# Designing a minibinder against a Pedobacter DUF4476 protein

The site on this DUF4476 domain-containing protein from Pedobacter poses a problem of mixed chemistry. Its helices display phenylalanines alongside histidines, asparagines and glutamates, so a binder has to cover greasy rings while leaving the neighboring polar groups a partner or access to water.

Target sequence: MKGSFLFLGTILCLSSCIRIGSKKELVINSVPAASSSHLNLTAVSEEELFHIACFNNDTALVKIAVAKLTEQENLFHVACFNTQVTIRKIAVDKLKDESNLFHIAVFDKDAATRKLAVSKINNALHLNHIIANEQDGEIRKLAQNQLQQN

Starting minibinder, 94 residues: DEEEEIEEIEEEIEEAEEEIEEIIDKLEASDVDEEIAEWMKKMVRFTKFHAKKDSPKNRLKMLRPVRDELRRVHAKMLKELLKEEEEEEEDDDD

Backbone model:
Amino acid sequence: MKGSFLFLGTILCLSSCIRIGSKKELVINSVPAASSSHLNLTAVSEEELFHIACFNNDTALVKIAVAKLTEQENLFHVACFNTQVTIRKIAVDKLKDESNLFHIAVFDKDAATRKLAVSKINNALHLNHIIANEQDGEIRKLAQNQLQQN
Amino acid sequence: DEEEEIEEIEEEIEEAEEEIEEIIDKLEASDVDEEIAEWMKKMVRFTKFHAKKDSPKNRLKMLRPVRDELRRVHAKMLKELLKEEEEEEEDDDD
């Protein structure tokens, strides 16, 4: 793809000062439509999904992208750094690693997001830390309940 | 004007990266939980790797939230350290 793009760019450079068949090849309209379809989320790579999650300004599109992410490091990045609580919660719900969940449980500024993370933690060391340090009484109670289910 | 904007962005990138490194150094020098310190270093490496592939505008857009979160985490840990010291003193009074 990248080599093809450079090759196509070279052709345009050589021919751009001429009203060539390529302008009359505006017929290639139909080909560009096929090209742009890979930007739909139906066939978008993990790297492209993550790029959308990090940089796109359309919240609805970002939510779809995060819902489709599968790599745990990408999800953890979204869970830590996305500015919107709703998007962070989508990512937290997909996290599997308790160390990552523990970070969210300790540091997320939204109590509901911390609570979601705590609900997925079973490690006693993590739960005891949360019980000792969490200021939200409902989250402490949840951690105590999780600990008793061991 | 675009050239000036890019220059300002690259300057802010440099400042953000310096501040991120300073925060990591402070956390390593403190008696912070090893798991937290390793998390921060891992996320900084991850962020820098992905940001390196992008335009200056996108690099800054990725680095700002990381810098801001590291500031907040560092401040929270310092606050918790001070609170532990206060609780130890109160226990002696009881």

All structures and binding outcomes here are computational estimates, and none has been measured.

The binder starts with its second and third helices, and the loop between them, against the target. In each round a script makes one or more swaps in the working design, the best one so far.

## Round 1: K61I, M62L, K83E

The predicted effect of K61I, M62L and K83E on binding is unfavorable. In binder helix 3, Ile61 still meets target Phe55 but cannot make lysine's hydrogen bonds to that residue's backbone and to target Asn57. Leu62 keeps target Cys54 and Phe55 but loses Phe50, and Glu83 gives up a faint touch on target Gln135. Shorter reach at 61 and 62 may be the cost, and the starting design stays.

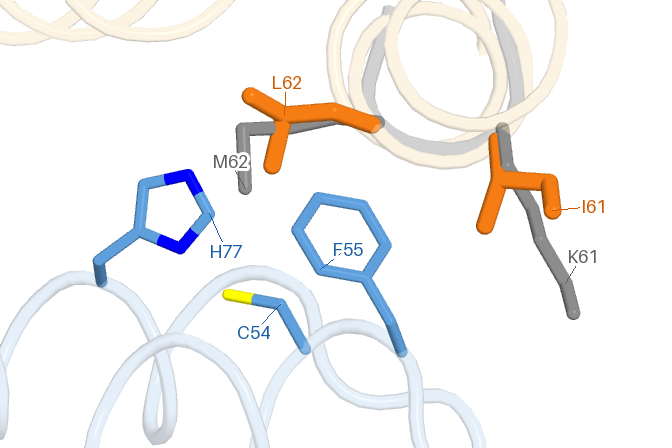
M62L and K61I near target Cys54, Phe55 and His77, with the old binder overlaid on the new pose, old side chains gray, new ones orange and target residues blue. Throughout, dashed lines are the polar contacts of just the one model drawn; some don't hold up in repeat predictions, and the text doesn't count them.

## Round 2: F46H

The F46H variant is a keeper, predicted to bind the target better. In binder helix 2, histidine keeps phenylalanine's contacts with target Phe50, Glu73 and His77 and turns the contact with Asn74 into a hydrogen bond, although binder Lys61 loses its bond to target Asn57. This partly polar patch may prefer something less bulky than a benzene ring. His46 enters the working design.

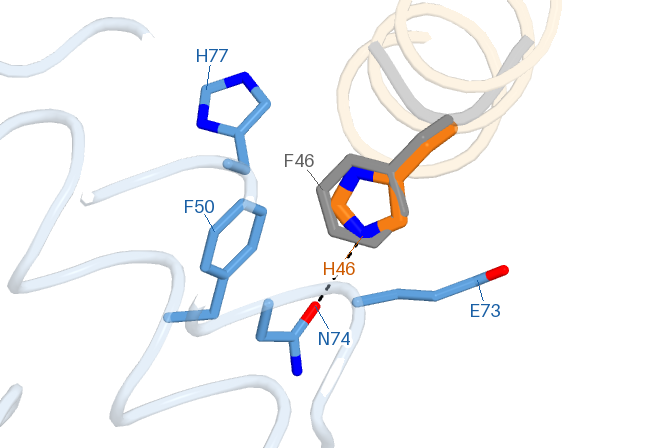
F46H, overlaid on the new pose, among target Phe50, Glu73, Asn74 and His77.

## Round 3: E10L, H46K, D54K

With E10L, H46K and D54K, predicted binding goes up. Binder Lys46 lies along target Phe50, Glu73, Asn74 and His77 and retains the Asn74 hydrogen bond, as a flexible chain with a polar tip can. In the loop, Lys54 preserves a bond to target His51 and adds contact with Phe55, while Leu10 in helix 1 is off the interface.

Elsewhere, binder Val32 gains target Phe102 and His129, and binder Glu35 bonds to target His126. No swap can be credited alone, and all three carry forward.

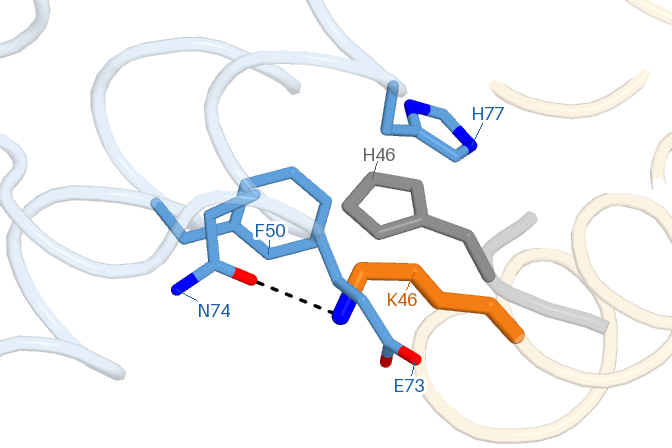
H46K, overlaid on the new pose, beside target Phe50, Glu73, Asn74 and His77.

## Round 4: T47V

Note on T47V: modelled binding goes down sharply. Thr47 in binder helix 2 hydrogen-bonds to target His77, whereas valine, similar in size but lacking the hydroxyl, only grazes His77 and Phe81. Binder Lys46 also loses some packing, and binder Trp39 its bond to target His103. The hydroxyl probably gives a covered histidine the polar partner it needs, so Thr47 stays.

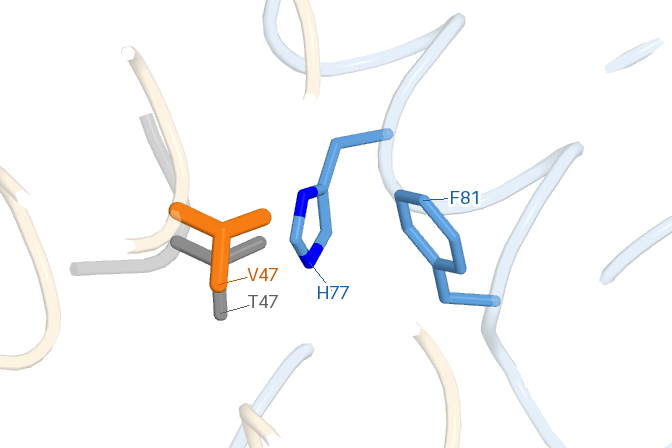
T47V next to target His77 and Phe81.

## Round 5: K52E, N58H, R59K

K52E, N58H and R59K are evaluated together, and the computed call is strongly unfavorable. Binder positions 52 and 59 have no lasting target contact before or after, and His58 rests against target Phe55 as asparagine does. Farther off, binder Trp39 loses target Cys80, Phe81 and its His103 bond. The local contacts do not explain the decline, and the swaps are discarded.

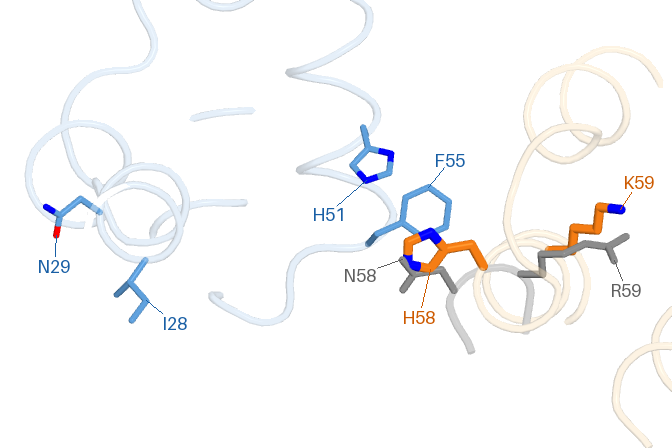
N58H and R59K with target Ile28, Asn29, His51 and Phe55.

## Round 6: K48V

The K48V variant is dropped, as it is expected to bind far worse. Neither residue at this helix 2 position holds the target, yet the binder settles differently: its Trp39 loses target Phe81 and the His103 bond, and its Lys46 loses target Phe50. Valine is a poorer helix former than lysine, so it may disturb the helix that carries these contacts.

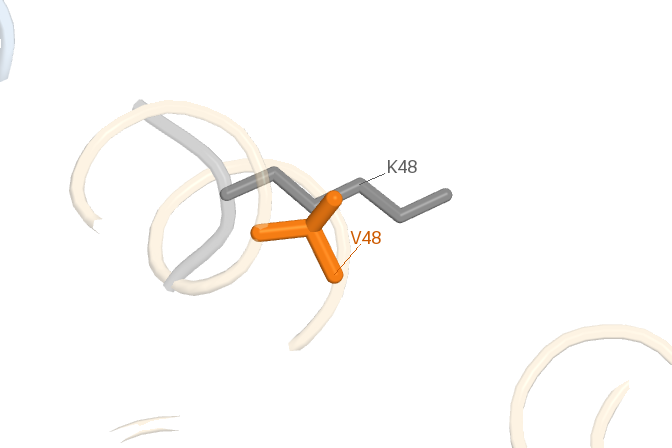
K48V, overlaid on the new pose, with no target residue near enough to draw.

## Round 7: V32T, T47D, K83V

With V32T, T47D and K83V, predicted binding falls steeply. The variant cannot be placed reliably, so its contacts are unknown. In the working design, which stands, Val32 touches target Phe102 and His129, Thr47 bonds to target His77, and Lys83 is free. Added polarity at 32 or a buried charge at 47 could each be costly.

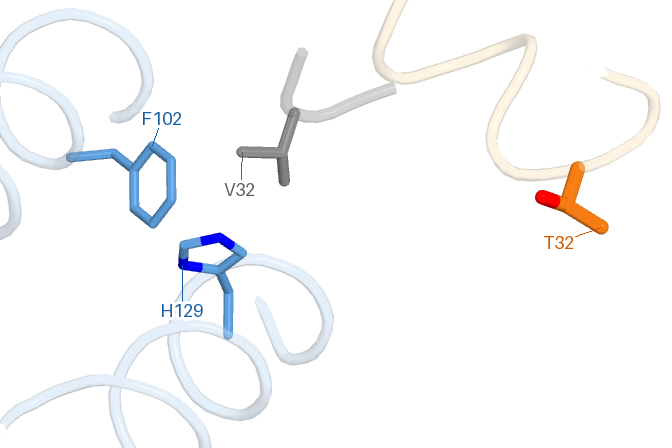
V32T, laid onto the earlier pose, near target Phe102 and His129.

## Round 8: E35L, P65Y, E80T

Note on E35L, P65Y and E80T: computed binding goes far down, and no dependable arrangement emerges. Leucine cannot reproduce binder Glu35's hydrogen bond to target His126, and tyrosine needs much more room than binder Pro65 occupies against target Phe81 and Thr83. Binder Glu80 has only a glancing contact with target Asn133 to lose. The cause is unresolved, and none of the swaps is kept.

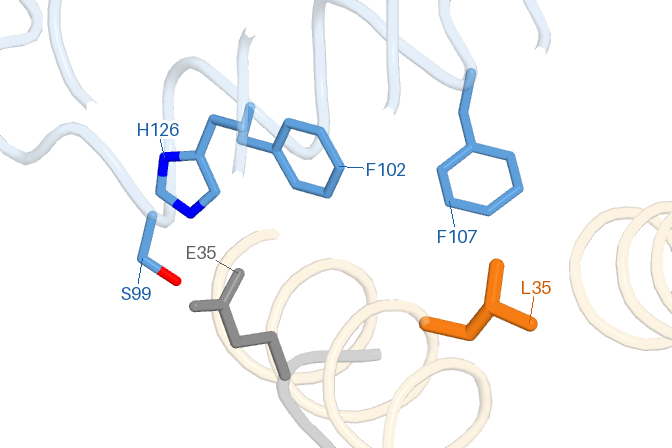
E35L, laid onto the earlier pose, near target Ser99, Phe102, Phe107 and His126.

## Round 9: K53Y, E69Q, E80V

For K53Y, E69Q and E80V, the call on predicted binding is strongly unfavorable. Tyr53 in the binder loop stays clear of the target, Gln69 keeps glutamate's contact with target Phe81, and Val80 sits more firmly against target Asn133. These look harmless, but the binder moves, its Trp39 losing target Phe81 and the His103 bond and its Lys46 losing target Phe50. That repositioning may outweigh the gains, and the working design is unchanged.

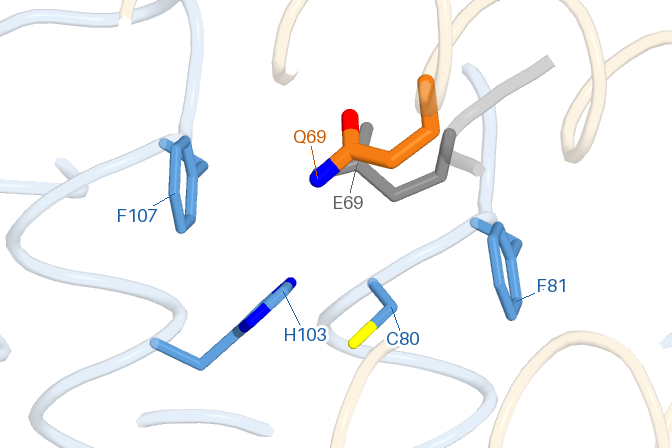
E69Q with target Cys80, Phe81, His103 and Phe107.

## Round 10: M43F, E69Q, K79Y

The M43F, E69Q and K79Y variant is dropped, with much weaker modelled binding. Binder Phe43 meets the same target residues as methionine: Phe76, His77 and Phe81. Gln69 adds target Phe107 and a bond to His103, while position 79 remains unengaged. Binder Trp39 and Lys46 suffer the same losses as in round 9. A rigid ring at 43 may crowd them, although the shared E69Q is also a suspect.

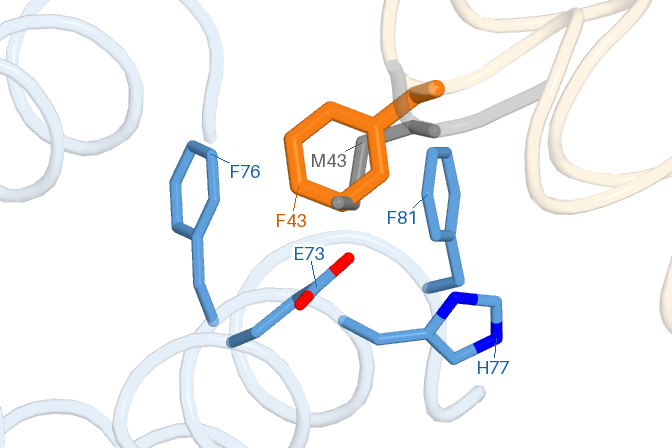
M43F among target Glu73, Phe76, His77 and Phe81.

## Round 11: W39P, E69H, E80V

With W39P, E69H and E80V, predicted binding stays about where it is. Binder Pro39 touches target Phe76 and Ser99, giving up tryptophan's hold on Cys80, Phe81 and His103. From helix 3, binder His69 now covers target Cys80 as well as Phe81 and bonds to His103 and the Cys80 backbone. Val80 only brushes target Asn133. His69 plausibly compensates for the missing tryptophan, but without a gain the working design stands.

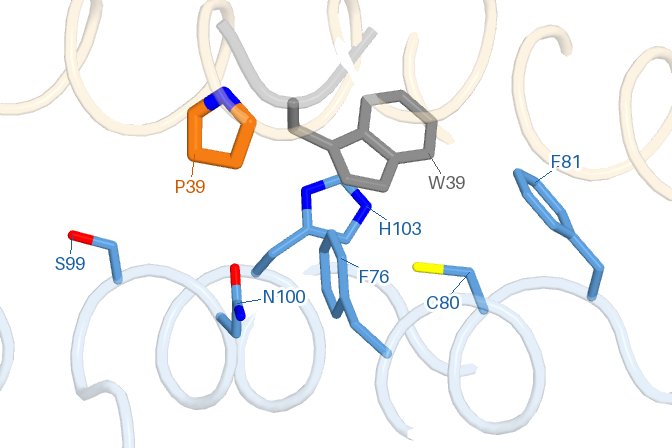
W39P facing target Phe76, Cys80, Phe81, Ser99 and His103.

## Round 12: W39F, H50A, V66L

Note on W39F, H50A and V66L: expected binding goes down. Binder Phe39 trades tryptophan's aromatic neighbors for target Ser99 alone. Ala50 loses histidine's bond to target His51 and most of its contact with Phe50, while Leu66 meets target Phe81 as valine does. The binder also repositions, and its Arg72 loses a bond to the target Phe107 backbone. Thinner coverage by helix 2 is a likely cause, and the set is left behind.

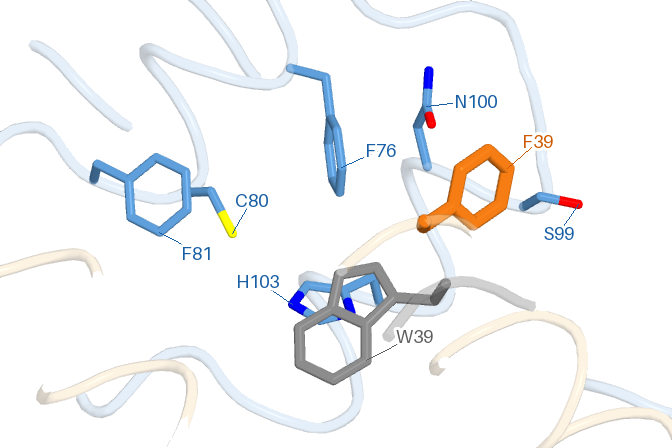
W39F with target Phe76, Cys80, Phe81, Ser99 and His103.

## Round 13: E35F

E35F is evaluated alone, and the computed call is neutral. This position in binder helix 2 exchanges a hydrogen bond to target His126 for ring contacts with Phe76, Ser99 and His103, while binder Trp39 loses its bond to target His103. New packing seems to offset the lost polar contacts, suggesting that neither bond is indispensable. Glu35 remains.

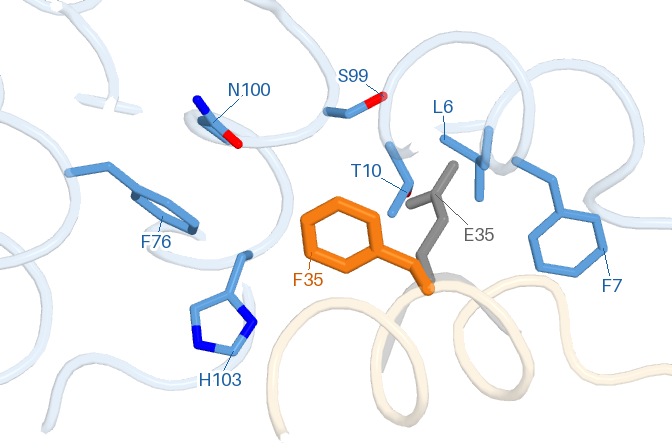
E35F, overlaid on the new pose, with target residues including Phe76, Ser99, Asn100 and His103.

## Round 14: H50T, P56Y, M77W

The H50T, P56Y and M77W variant is predicted to bind far worse and is dropped. Binder Thr50 keeps target Phe50 but lacks the His51 bond, Trp77 loses methionine's contact with target Phe107, and position 56 stays out of contact. The binder changes its seating, and its Val32 and Glu35 lose target Phe102, His129 and His126. Weakening both ends of the interface at once may account for this.

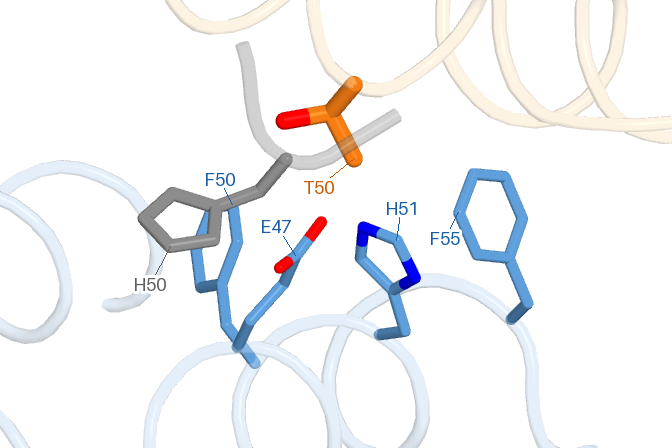
H50T beside target Glu47, Phe50, His51 and Phe55.

## Round 15: E35R, S55Y, V66I

With E35R, S55Y and V66I, modelled binding falls a long way. Binder Arg35 loses glutamate's bond to target His126 and finds no replacement. Tyr55 in the loop newly reaches target Phe55, and Ile66 adds target His77 to Phe81. However, the binder is displaced, separating its Met43 from target Phe76 and its Trp39 from target Cys80. The additions apparently cannot pay for a disturbed center, and none is retained.

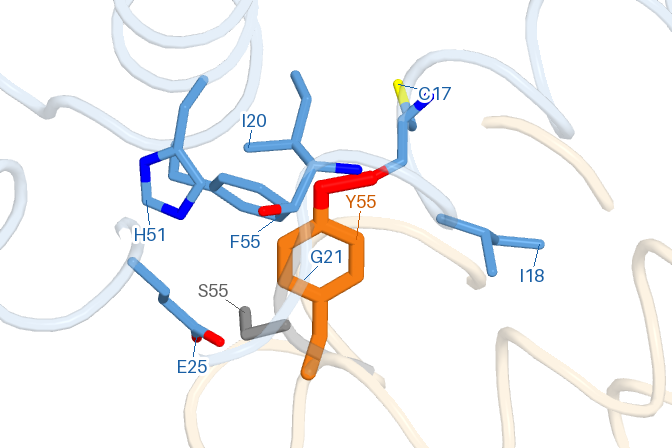
S55Y with target residues including His51 and Phe55.

## Round 16: M62P, P65A, R72K

Note on M62P, P65A and R72K: predicted binding drops severely, leaving no trustworthy model of the complex. All three alter helix 3 contacts: Met62 with target Phe50, Cys54 and Phe55, Pro65 with target Phe81 and Thr83, and Arg72 with target Lys109 and the Phe107 backbone. Proline at 62 could both bend the helix and leave a cavity, though its effect is not isolated. The working design stays.

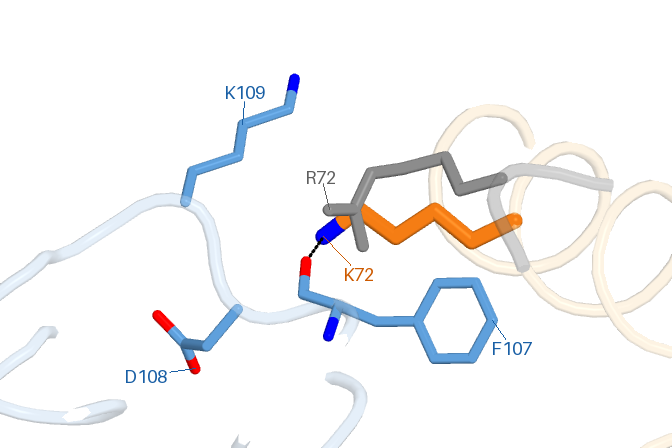
R72K near target Phe107, Asp108 and Lys109.

## Round 17: I23V, D33L, K46M

For I23V, D33L and K46M, the call on predicted binding is favorable. Where binder Asp33 has no stable contact, Leu33 lies against target Phe102 and His129. Met46 retains target Phe50, Glu73 and His77 without the Asn74 bond, and position 23 in helix 1 remains off the interface.

Binder Ile36 also gains target Phe102, while binder Trp39 leaves target Cys80 and Phe81 and gains Glu73. Wider nonpolar coverage may explain the improvement, but the swaps share the credit and carry forward together.

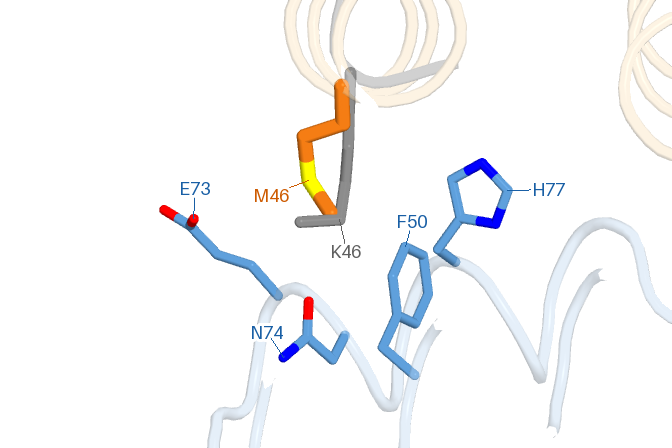
K46M among target Phe50, Glu73, Asn74 and His77.

## The design with E10L, I23V, D33L, F46M and D54K

The round 17 design is the best overall. It has a confidently modelled interface and is predicted to bind far better than the start.

Final sequence: DEEEEIEEILEEIEEAEEEIEEVIDKLEASDVLEEIAEWMKKMVRMTKFHAKKKSPKNRLKMLRPVRDELRRVHAKMLKELLKEEEEEEEDDDD

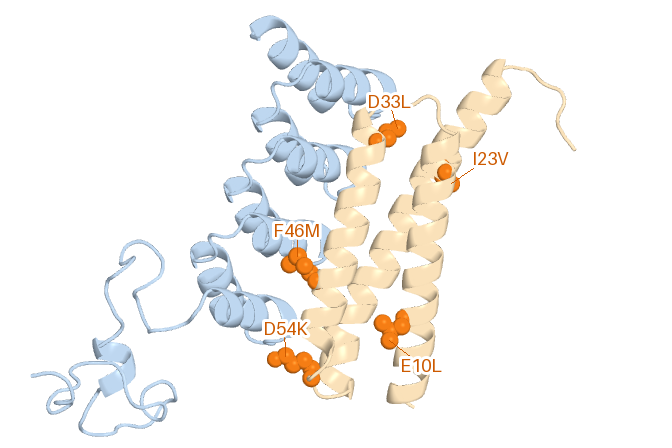
The whole final complex, with the target pale blue, the binder pale orange and side chains that differ from the start as orange spheres.

## What this target wants from a binder

The predictions favor nonpolar, often flexible side chains over the target's rings. Binder Met40 and Met43 cover target Phe76 and Phe81, with binder Trp39 alongside, and binder Met62 covers target Phe50 and Phe55. Binder Val32, Leu33 and Ile36 gather around target Phe102, while binder Val73 and Met77 meet target Phe107. At binder position 46, histidine is favored over phenylalanine, and slender lysine and methionine each appear in further improved combinations, so a hydrogen bond there seems optional.

They also favor polar partners among those rings. The clearest case is binder Thr47 with target His77. Support for binder His50 with target His51, and for binder Lys61 and Arg72 with the target's polar groups, comes only from combined swaps. Binder position 35 accepts glutamate or phenylalanine, and Trp39 appears replaceable when another residue takes over its contacts.

The predictions argue against removing the hydroxyl at 47, placing valine at 48 and, less certainly, putting proline at 62 or bulky rings in place of the interface methionines. An extra contact is favored only if helices 2 and 3 remain well seated across the site.